Scientist: The target is the RCK N-terminal domain of Mfer_0534, an uncharacterized protein from Methanothermus fervidus.

Its sequence is: KNHFILCGFGRVGSTAFKELKKRKQKVVIIEKNKDLVETELWSDPNIIAIPGDATKENVLRYAGIERAKCIIIATGSDVDNLFITIEAKELNPKIWIVARASERENISRLKKAGANRIIS

The starting minibinder is: MTKEEAKEILRKYIKSKDYDELDEDTKTAFKALEAFLDGDEEKARELYEKIAEKHGNPVYFFIKALNVLVKAGLFSLDEGFELYDAFMKAVR

Backbone model:
Amino acid sequence: KNHFILCGFGRVGSTAFKELKKRKQKVVIIEKNKDLVETELWSDPNIIAIPGDATKENVLRYAGIERAKCIIIATGSDVDNLFITIEAKELNPKIWIVARASERENISRLKKAGANRIIS
Amino acid sequence: MTKEEAKEILRKYIKSKDYDELDEDTKTAFKALEAFLDGDEEKARELYEKIAEKHGNPVYFFIKALNVLVKAGLFSLDEGFELYDAFMKAVR
Repeated sequence: KNHFILCGFGRVGSTAFKELKKRKQKVVIIEKNKDLVETELWSDPNIIAIPGDATKENVLRYAGIERAKCIIIATGSDVDNLFITIEAKELNPKIWIVARASERENISRLKKAGANRIIS
Repeated sequence: MTKEEAKEILRKYIKSKDYDELDEDTKTAFKALEAFLDGDEEKARELYEKIAEKHGNPVYFFIKALNVLVKAGLFSLDEGFELYDAFMKAVR
């Protein structure tokens, strides 16, 4: 009920993580690049990182989406981010969604899908 | 992986030095998973609720416990998913 899910640990995702850590939030990271997870994230015993594809329902459920307060969707793919937004809203209608849009045309699509805030 | 194989892995890990260094809530999550694999769903539910009373969100500690087993190479990611899903169905 009180943890964040962070999808994508690239430039945007890592910046978001630093802010969440500064604010002492519980965070579960989903990152599909297994090498990045193993070399950068799992070296810290206090980080929970799932090497998986956040577009997959079972991965979102394993990250605790049904009980999470907020999901920050920060992958490098606007198409994936839109899909994850749709799935997140279906799995938890009350979740607060922050979604990244790389292309301006996708901002309205993400809002229609249920994103509460857009990061450009 | 069979239920008996998962149970043996958990039991060995719970006896390890690495387990002893975990926070108490993650340890409680491990004990709940062990009870579940033993077929003691009542005990598993009790321990789940113990974490819920303290933190409000017990799920985080179960994800952390399973992530520990995956990091250690003791479970595959899919095996972690399967145990997590089965456990959550039993306690909720």

All structures and effects on binding here are computed, not measured in an experiment.

What happens when we change the binder's lysine 64 to arginine?

Colleague: That mutant is predicted to bind far more weakly. Lys64, in helix 5, lies against the target's Ile48, whereas with arginine the model cannot place the binder reliably. The charge is the same, so the broader tip may be the problem.

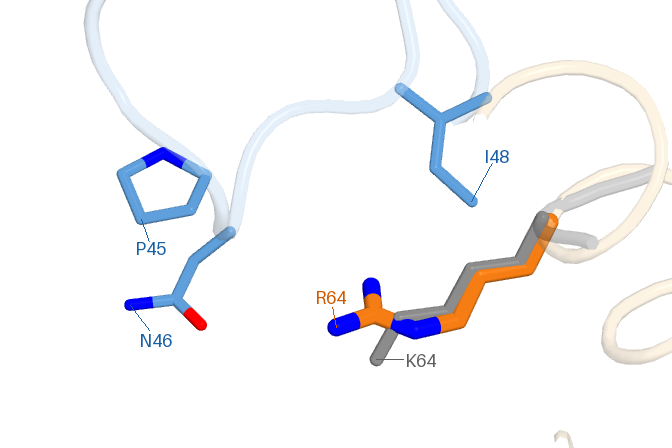
Lysine 64 to arginine, with the old side chain in gray, the new in orange, and target Pro45, Asn46 and Ile48 in blue. Only one of the repeated predictions is pictured each time, with dashes for its possible hydrogen bonds; the text counts only contacts that most of the models share.

Scientist: What about phenylalanine 61 to asparagine?

Colleague: It is expected to hurt. Phe61, also in helix 5, only grazes the target's Lys26, yet the mutant's position on the target is uncertain. So slight a contact hardly explains this; perhaps the ring also supports the binder's own fold.

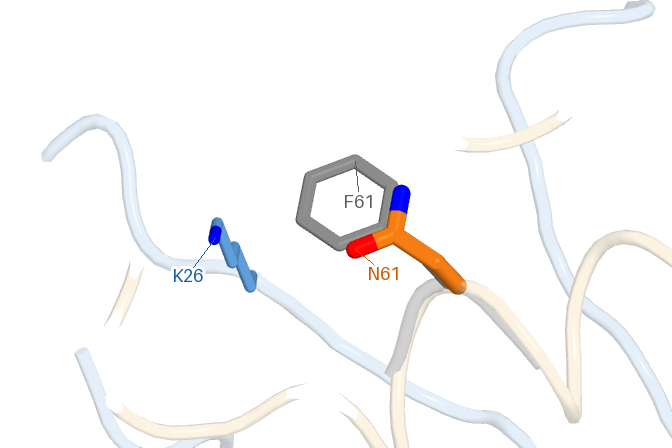
Phenylalanine 61 to asparagine, beside target Lys26.

Scientist: And tyrosine 60 to methionine?

Colleague: It comes out far behind in the prediction. Tyr60 reaches from helix 5 to the target's His3, Lys26, Val28 and Ile48. Methionine yields no dependable complex, possibly because a thin, flexible chain cannot cover that patch as a ring does.

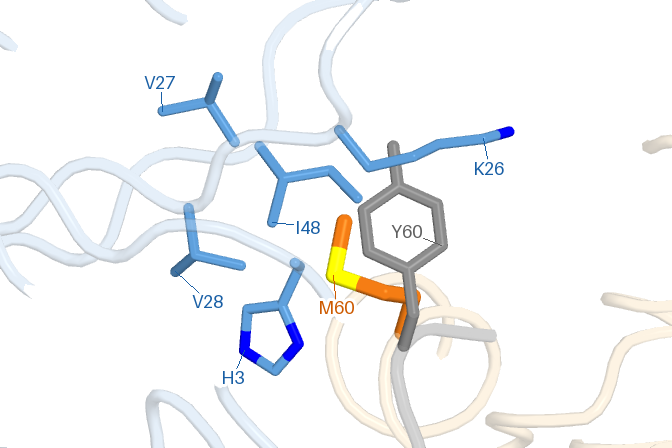
Tyrosine 60 to methionine, among target His3, Lys26, Val28 and Ile48.

Scientist: How does asparagine 67 to threonine fare?

Colleague: The change is predicted to weaken binding greatly. Asn67, in helix 5, touches the target's Ile48 and hydrogen-bonds to the backbone of its Ala49. The mutant has no clear docking position, and the shorter threonine may not reach that strand in the same way.

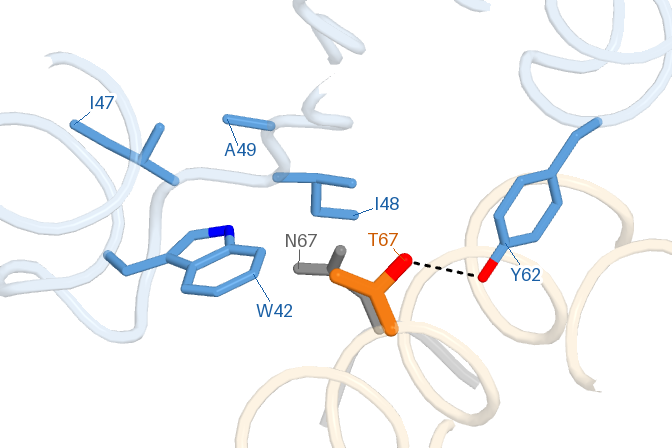
Asparagine 67 to threonine, near target Trp42, Ile48, Ala49 and Tyr62.

Scientist: What if we change asparagine 67 to tryptophan?

Colleague: That mutant is much less likely to bind, by the model. No trustworthy arrangement emerges. I suspect the double ring is too bulky for the spot where the small amide meets the target's Ile48 and Ala49.

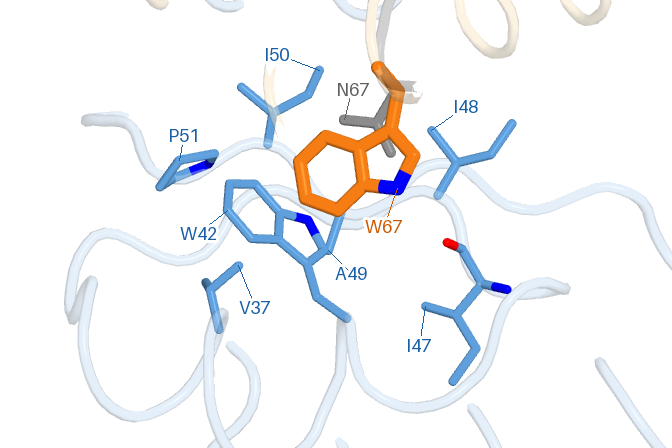
Asparagine 67 to tryptophan, laid onto the earlier design's pose near target Trp42, Ile48 and Ala49.

Scientist: And asparagine 67 to methionine?

Colleague: It is expected to hurt badly, and the binder's placement is again unresolved. Methionine is flexible but cannot reproduce the amide's hydrogen bonding. Together, these replacements suggest that asparagine's size and polarity suit the site.

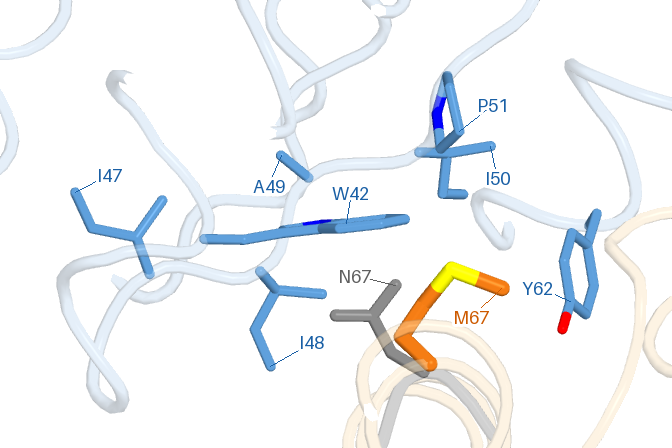
Asparagine 67 to methionine, with target Trp42, Ile48, Ala49 and Tyr62.

Scientist: What does isoleucine 63 to glycine do?

Colleague: Binding is predicted to weaken sharply. Ile63 rests against the target's Tyr62 and Ala63, and without it the model finds no convincing fit. Glycine removes the hydrophobic side chain and may also loosen helix 5.

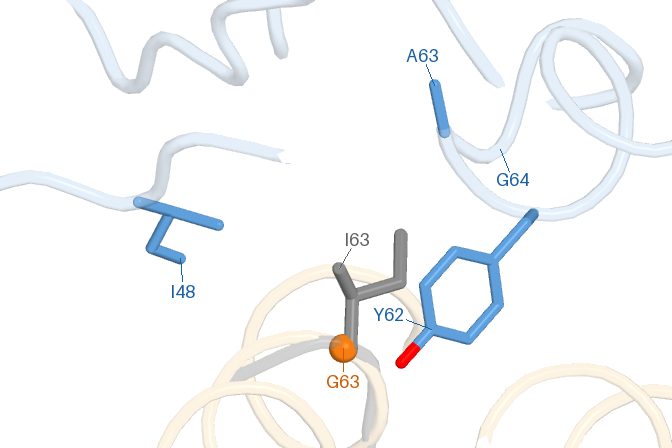
Isoleucine 63 to glycine, laid onto the earlier design's pose near target Tyr62 and Ala63.

Scientist: How about tyrosine 60 to phenylalanine?

Colleague: This one comes out behind in the prediction. It keeps the ring that meets the target's His3, Lys26, Val28 and Ile48, but the complex becomes uncertain. The hydroxyl therefore seems to matter, though no specific hydrogen bond accounts for that.

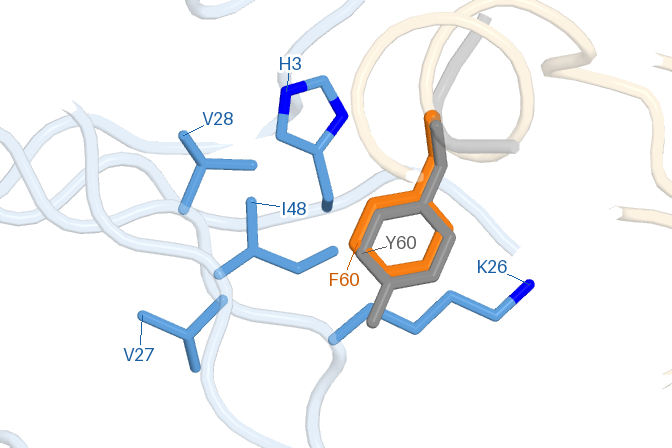
Tyrosine 60 to phenylalanine, among target His3, Lys26, Val28 and Ile48.

Scientist: And valine 59 to tyrosine?

Colleague: The mutant is predicted to bind much more weakly. Val59, in helix 5, sits against the target's Arg67, while the tyrosine version has no well-defined binding mode. A large ring may crowd that target loop.

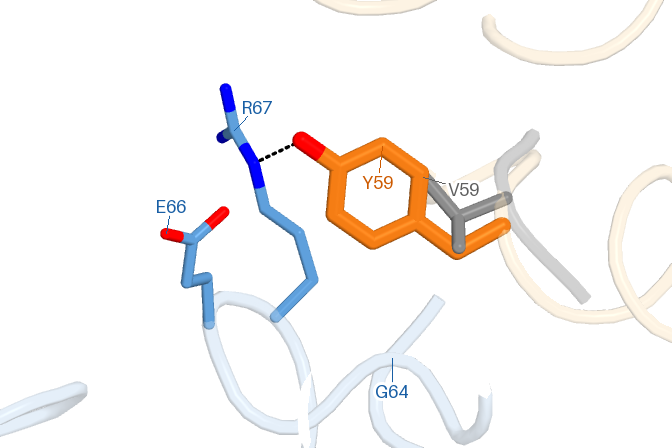
Valine 59 to tyrosine, near target Gly64, Glu66 and Arg67.

Scientist: What comes of leucine 66 to methionine?

Colleague: Predicted binding is about the same. Either side chain leans from helix 5 onto the target's Tyr62, which fits their similar size and hydrophobicity. The binder's His55 gains a hydrogen bond to the target's Lys26, and its Phe61 settles against that lysine, with no net benefit. The starting design remains the baseline.

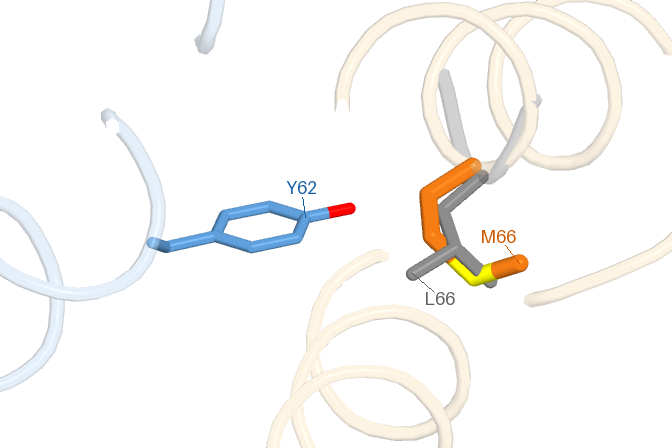
Leucine 66 to methionine, beside target Tyr62.

Scientist: What about phenylalanine 81 to isoleucine?

Colleague: That mutant is predicted to bind far more tightly, and it becomes the baseline. Phe81, in helix 6, contacts the target's Asn58, Val59 and Tyr62; isoleucine keeps only Asn58 and Tyr62. Elsewhere, the binder's Lys71 gains a hydrogen bond to the backbone of target Trp42, and the binder's Arg92 no longer sits near the like charge of target Arg67. A smaller hydrophobic side chain may let the whole binder seat itself better.

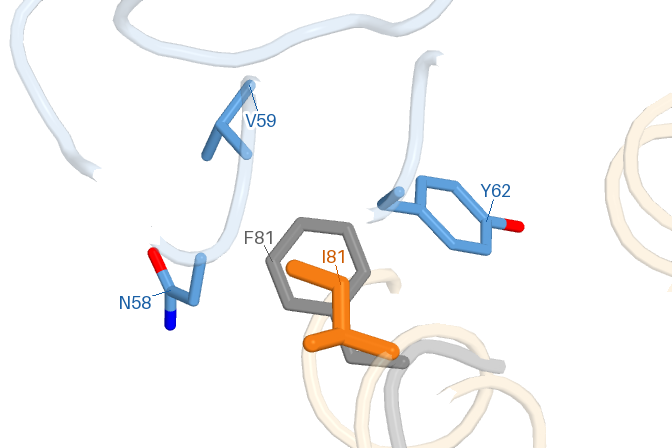
Phenylalanine 81 to isoleucine, with target Asn58, Val59 and Tyr62.

Scientist: On that baseline, what does asparagine 57 to aspartate do?

Colleague: It is predicted to strengthen binding. Asn57, in the loop before helix 5, touches the target's Asn2 and Arg67 and hydrogen-bonds to its His3. Aspartate keeps the packing but trades the hydrogen bond for a salt bridge with Arg67. Adding an opposite charge with little difference in shape probably explains the gain. The baseline now carries Asp57 and Ile81.

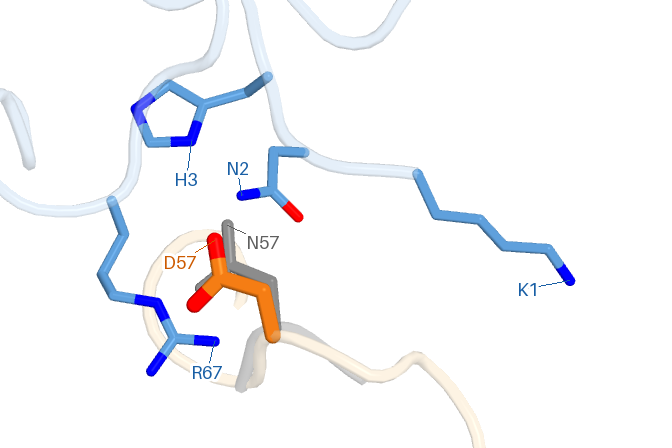
Asparagine 57 to aspartate, near target Asn2, His3 and Arg67.

Scientist: And lysine 17 to isoleucine?

Colleague: The prediction is essentially level, so Lys17 stays. Neither side chain at this helix 2 position makes a lasting contact with the target.

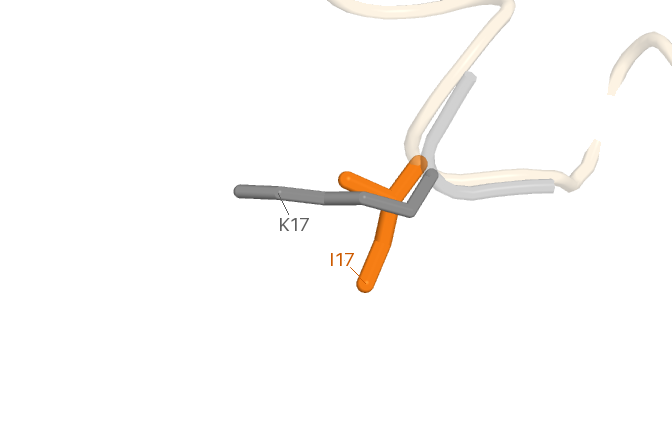
Lysine 17 to isoleucine, with no target residue close enough to draw.

Scientist: How does aspartate 85 to threonine fare?

Colleague: It is expected to hurt. In the baseline, Asp85 in helix 6 forms a salt bridge with the target's Arg61. Neutral threonine has no stable contact with the target, so the lost charge pair is the likely cause.

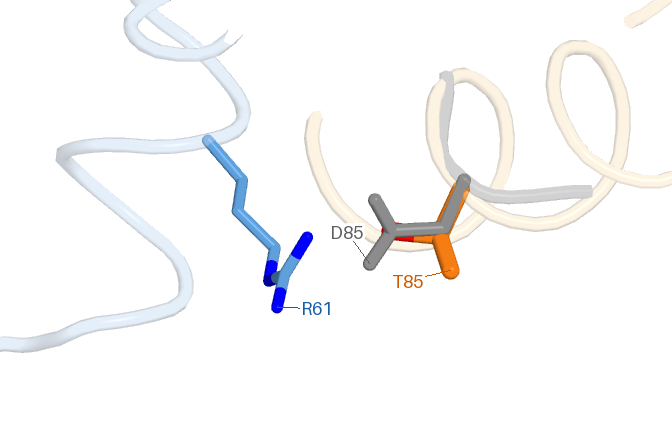
Aspartate 85 to threonine, beside target Arg61.

Scientist: What about tyrosine 19 to methionine?

Colleague: It makes no real difference to predicted binding and is not kept. This is another helix 2 position with no persistent target contact before or after.

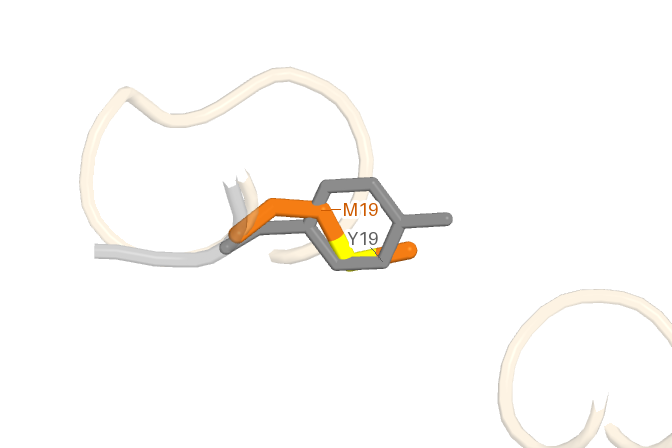
Tyrosine 19 to methionine, with no target residue near enough to show.

Scientist: And valine 70 to phenylalanine?

Colleague: By the model, that mutant is far less likely to bind. Val70, in helix 5, lies against the target's Trp42, and phenylalanine reaches both Trp42 and the target's Pro51. The added contact doesn't explain the loss, but the ring may be too large for the surfaces to close comfortably.

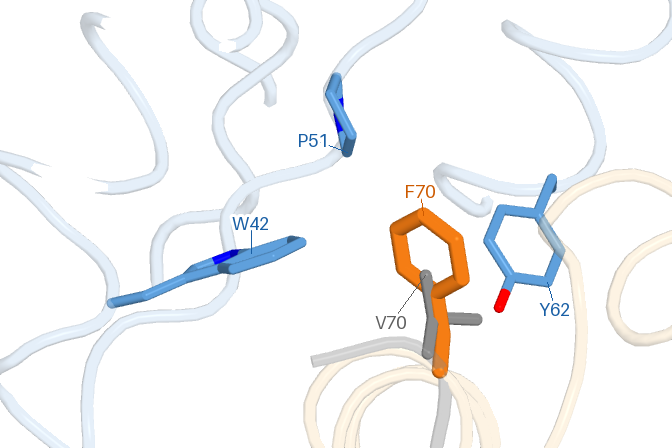
Valine 70 to phenylalanine, with target Trp42, Pro51 and Tyr62.

Scientist: What happens with isoleucine 81 to glutamine?

Colleague: The change is predicted to weaken binding. Glutamine still meets the target's Tyr62 and replaces packing against its Asn58 with a hydrogen bond. However, binder Leu77 loses contact with target Ile50, and binder Asp85 loses its salt bridge to target Arg61. Since isoleucine outperforms both phenylalanine and glutamine, the site seems to prefer something both compact and nonpolar.

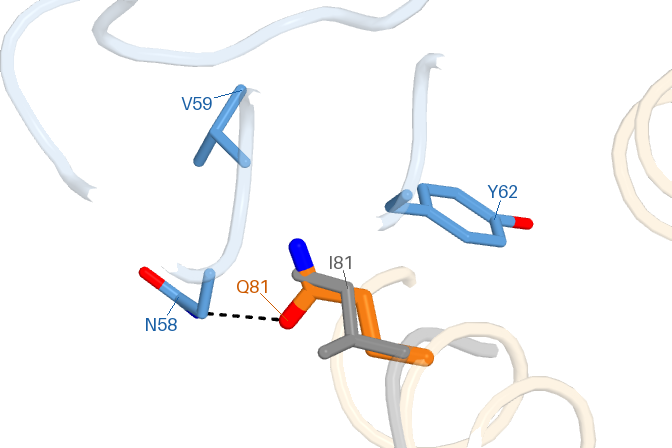
Isoleucine 81 to glutamine, with target Asn58, Val59 and Tyr62.

Scientist: What does asparagine 67 to threonine do on the current baseline?

Colleague: It comes out behind in the prediction again, though by less than before. Here Asn67 simply rests on the target's Ile48. Threonine keeps that contact and adds hydrogen bonding to the target's Tyr62, so the contacts don't explain the result. One possibility is that threonine's branching near the backbone fits this part of the helix poorly.

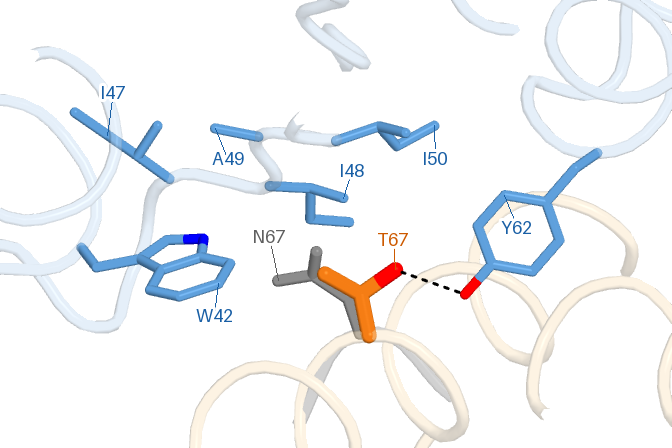
Asparagine 67 to threonine, near target Ile48, Ala49 and Tyr62.

Scientist: And histidine 55 to phenylalanine?

Colleague: It is expected neither to help nor to hurt, so the baseline stands. His55, in helix 4, only brushes the target's Lys1 and Lys26, and phenylalanine makes no sustained contact. There seems to be little to lose here.

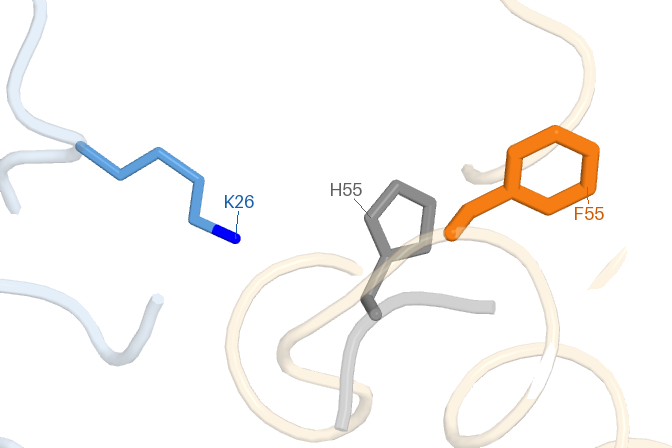
Histidine 55 to phenylalanine, near target Lys26.

Scientist: Which design is best overall?

Colleague: The one combining phenylalanine 81 to isoleucine with asparagine 57 to aspartate. It is predicted to bind far more tightly than the start, with a confidently modelled interface.

Its sequence is: MTKEEAKEILRKYIKSKDYDELDEDTKTAFKALEAFLDGDEEKARELYEKIAEKHGDPVYFFIKALNVLVKAGLFSLDEGIELYDAFMKAVR

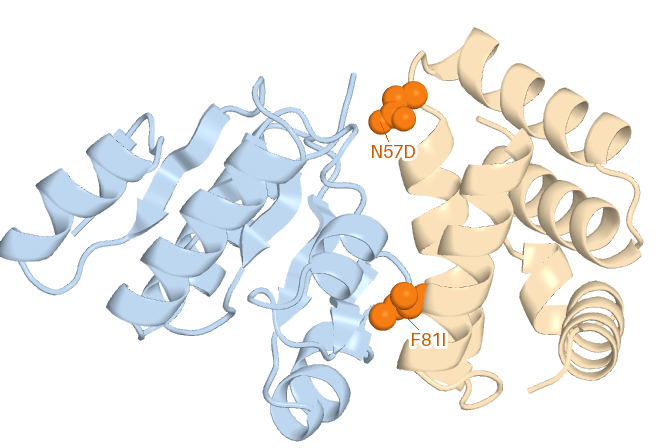
The final complex, with the target in pale blue, the binder in pale orange, and the changed side chains Asp57 and Ile81 as orange spheres.

Scientist: So what does this target want from a binder?

Colleague: The predictions favor closely fitted side chains on helices 5 and 6. The target's Tyr62 is central, gathering the binder's hydrophobic Ile63, Leu66, Leu77, Ile81 and Tyr84. Position 81 does best with compact, nonpolar isoleucine, while 66 also accepts methionine. Around the target's Ile48, the model prefers the binder's Tyr60, hydroxyl included, along with Lys64 and Asn67. The binder's Val70 and Lys71 cover the target's Trp42.

Opposite charges are favored around that core. Binder Asp57 pairs with target Arg67, which also meets binder Val59 and the Gly56 backbone. Binder Asp85 pairs with target Arg61, and binder Arg92 with target Glu66, although no mutant tests that last pair.

The predictions argue against large rings at binder positions 59, 67 and 70, stripping the side chain from 63, polar amides at 61 or 81, and losing the charge at 85. An added contact or hydrogen bond is not enough on its own, since several mutants gain one and still come out level or behind in the prediction.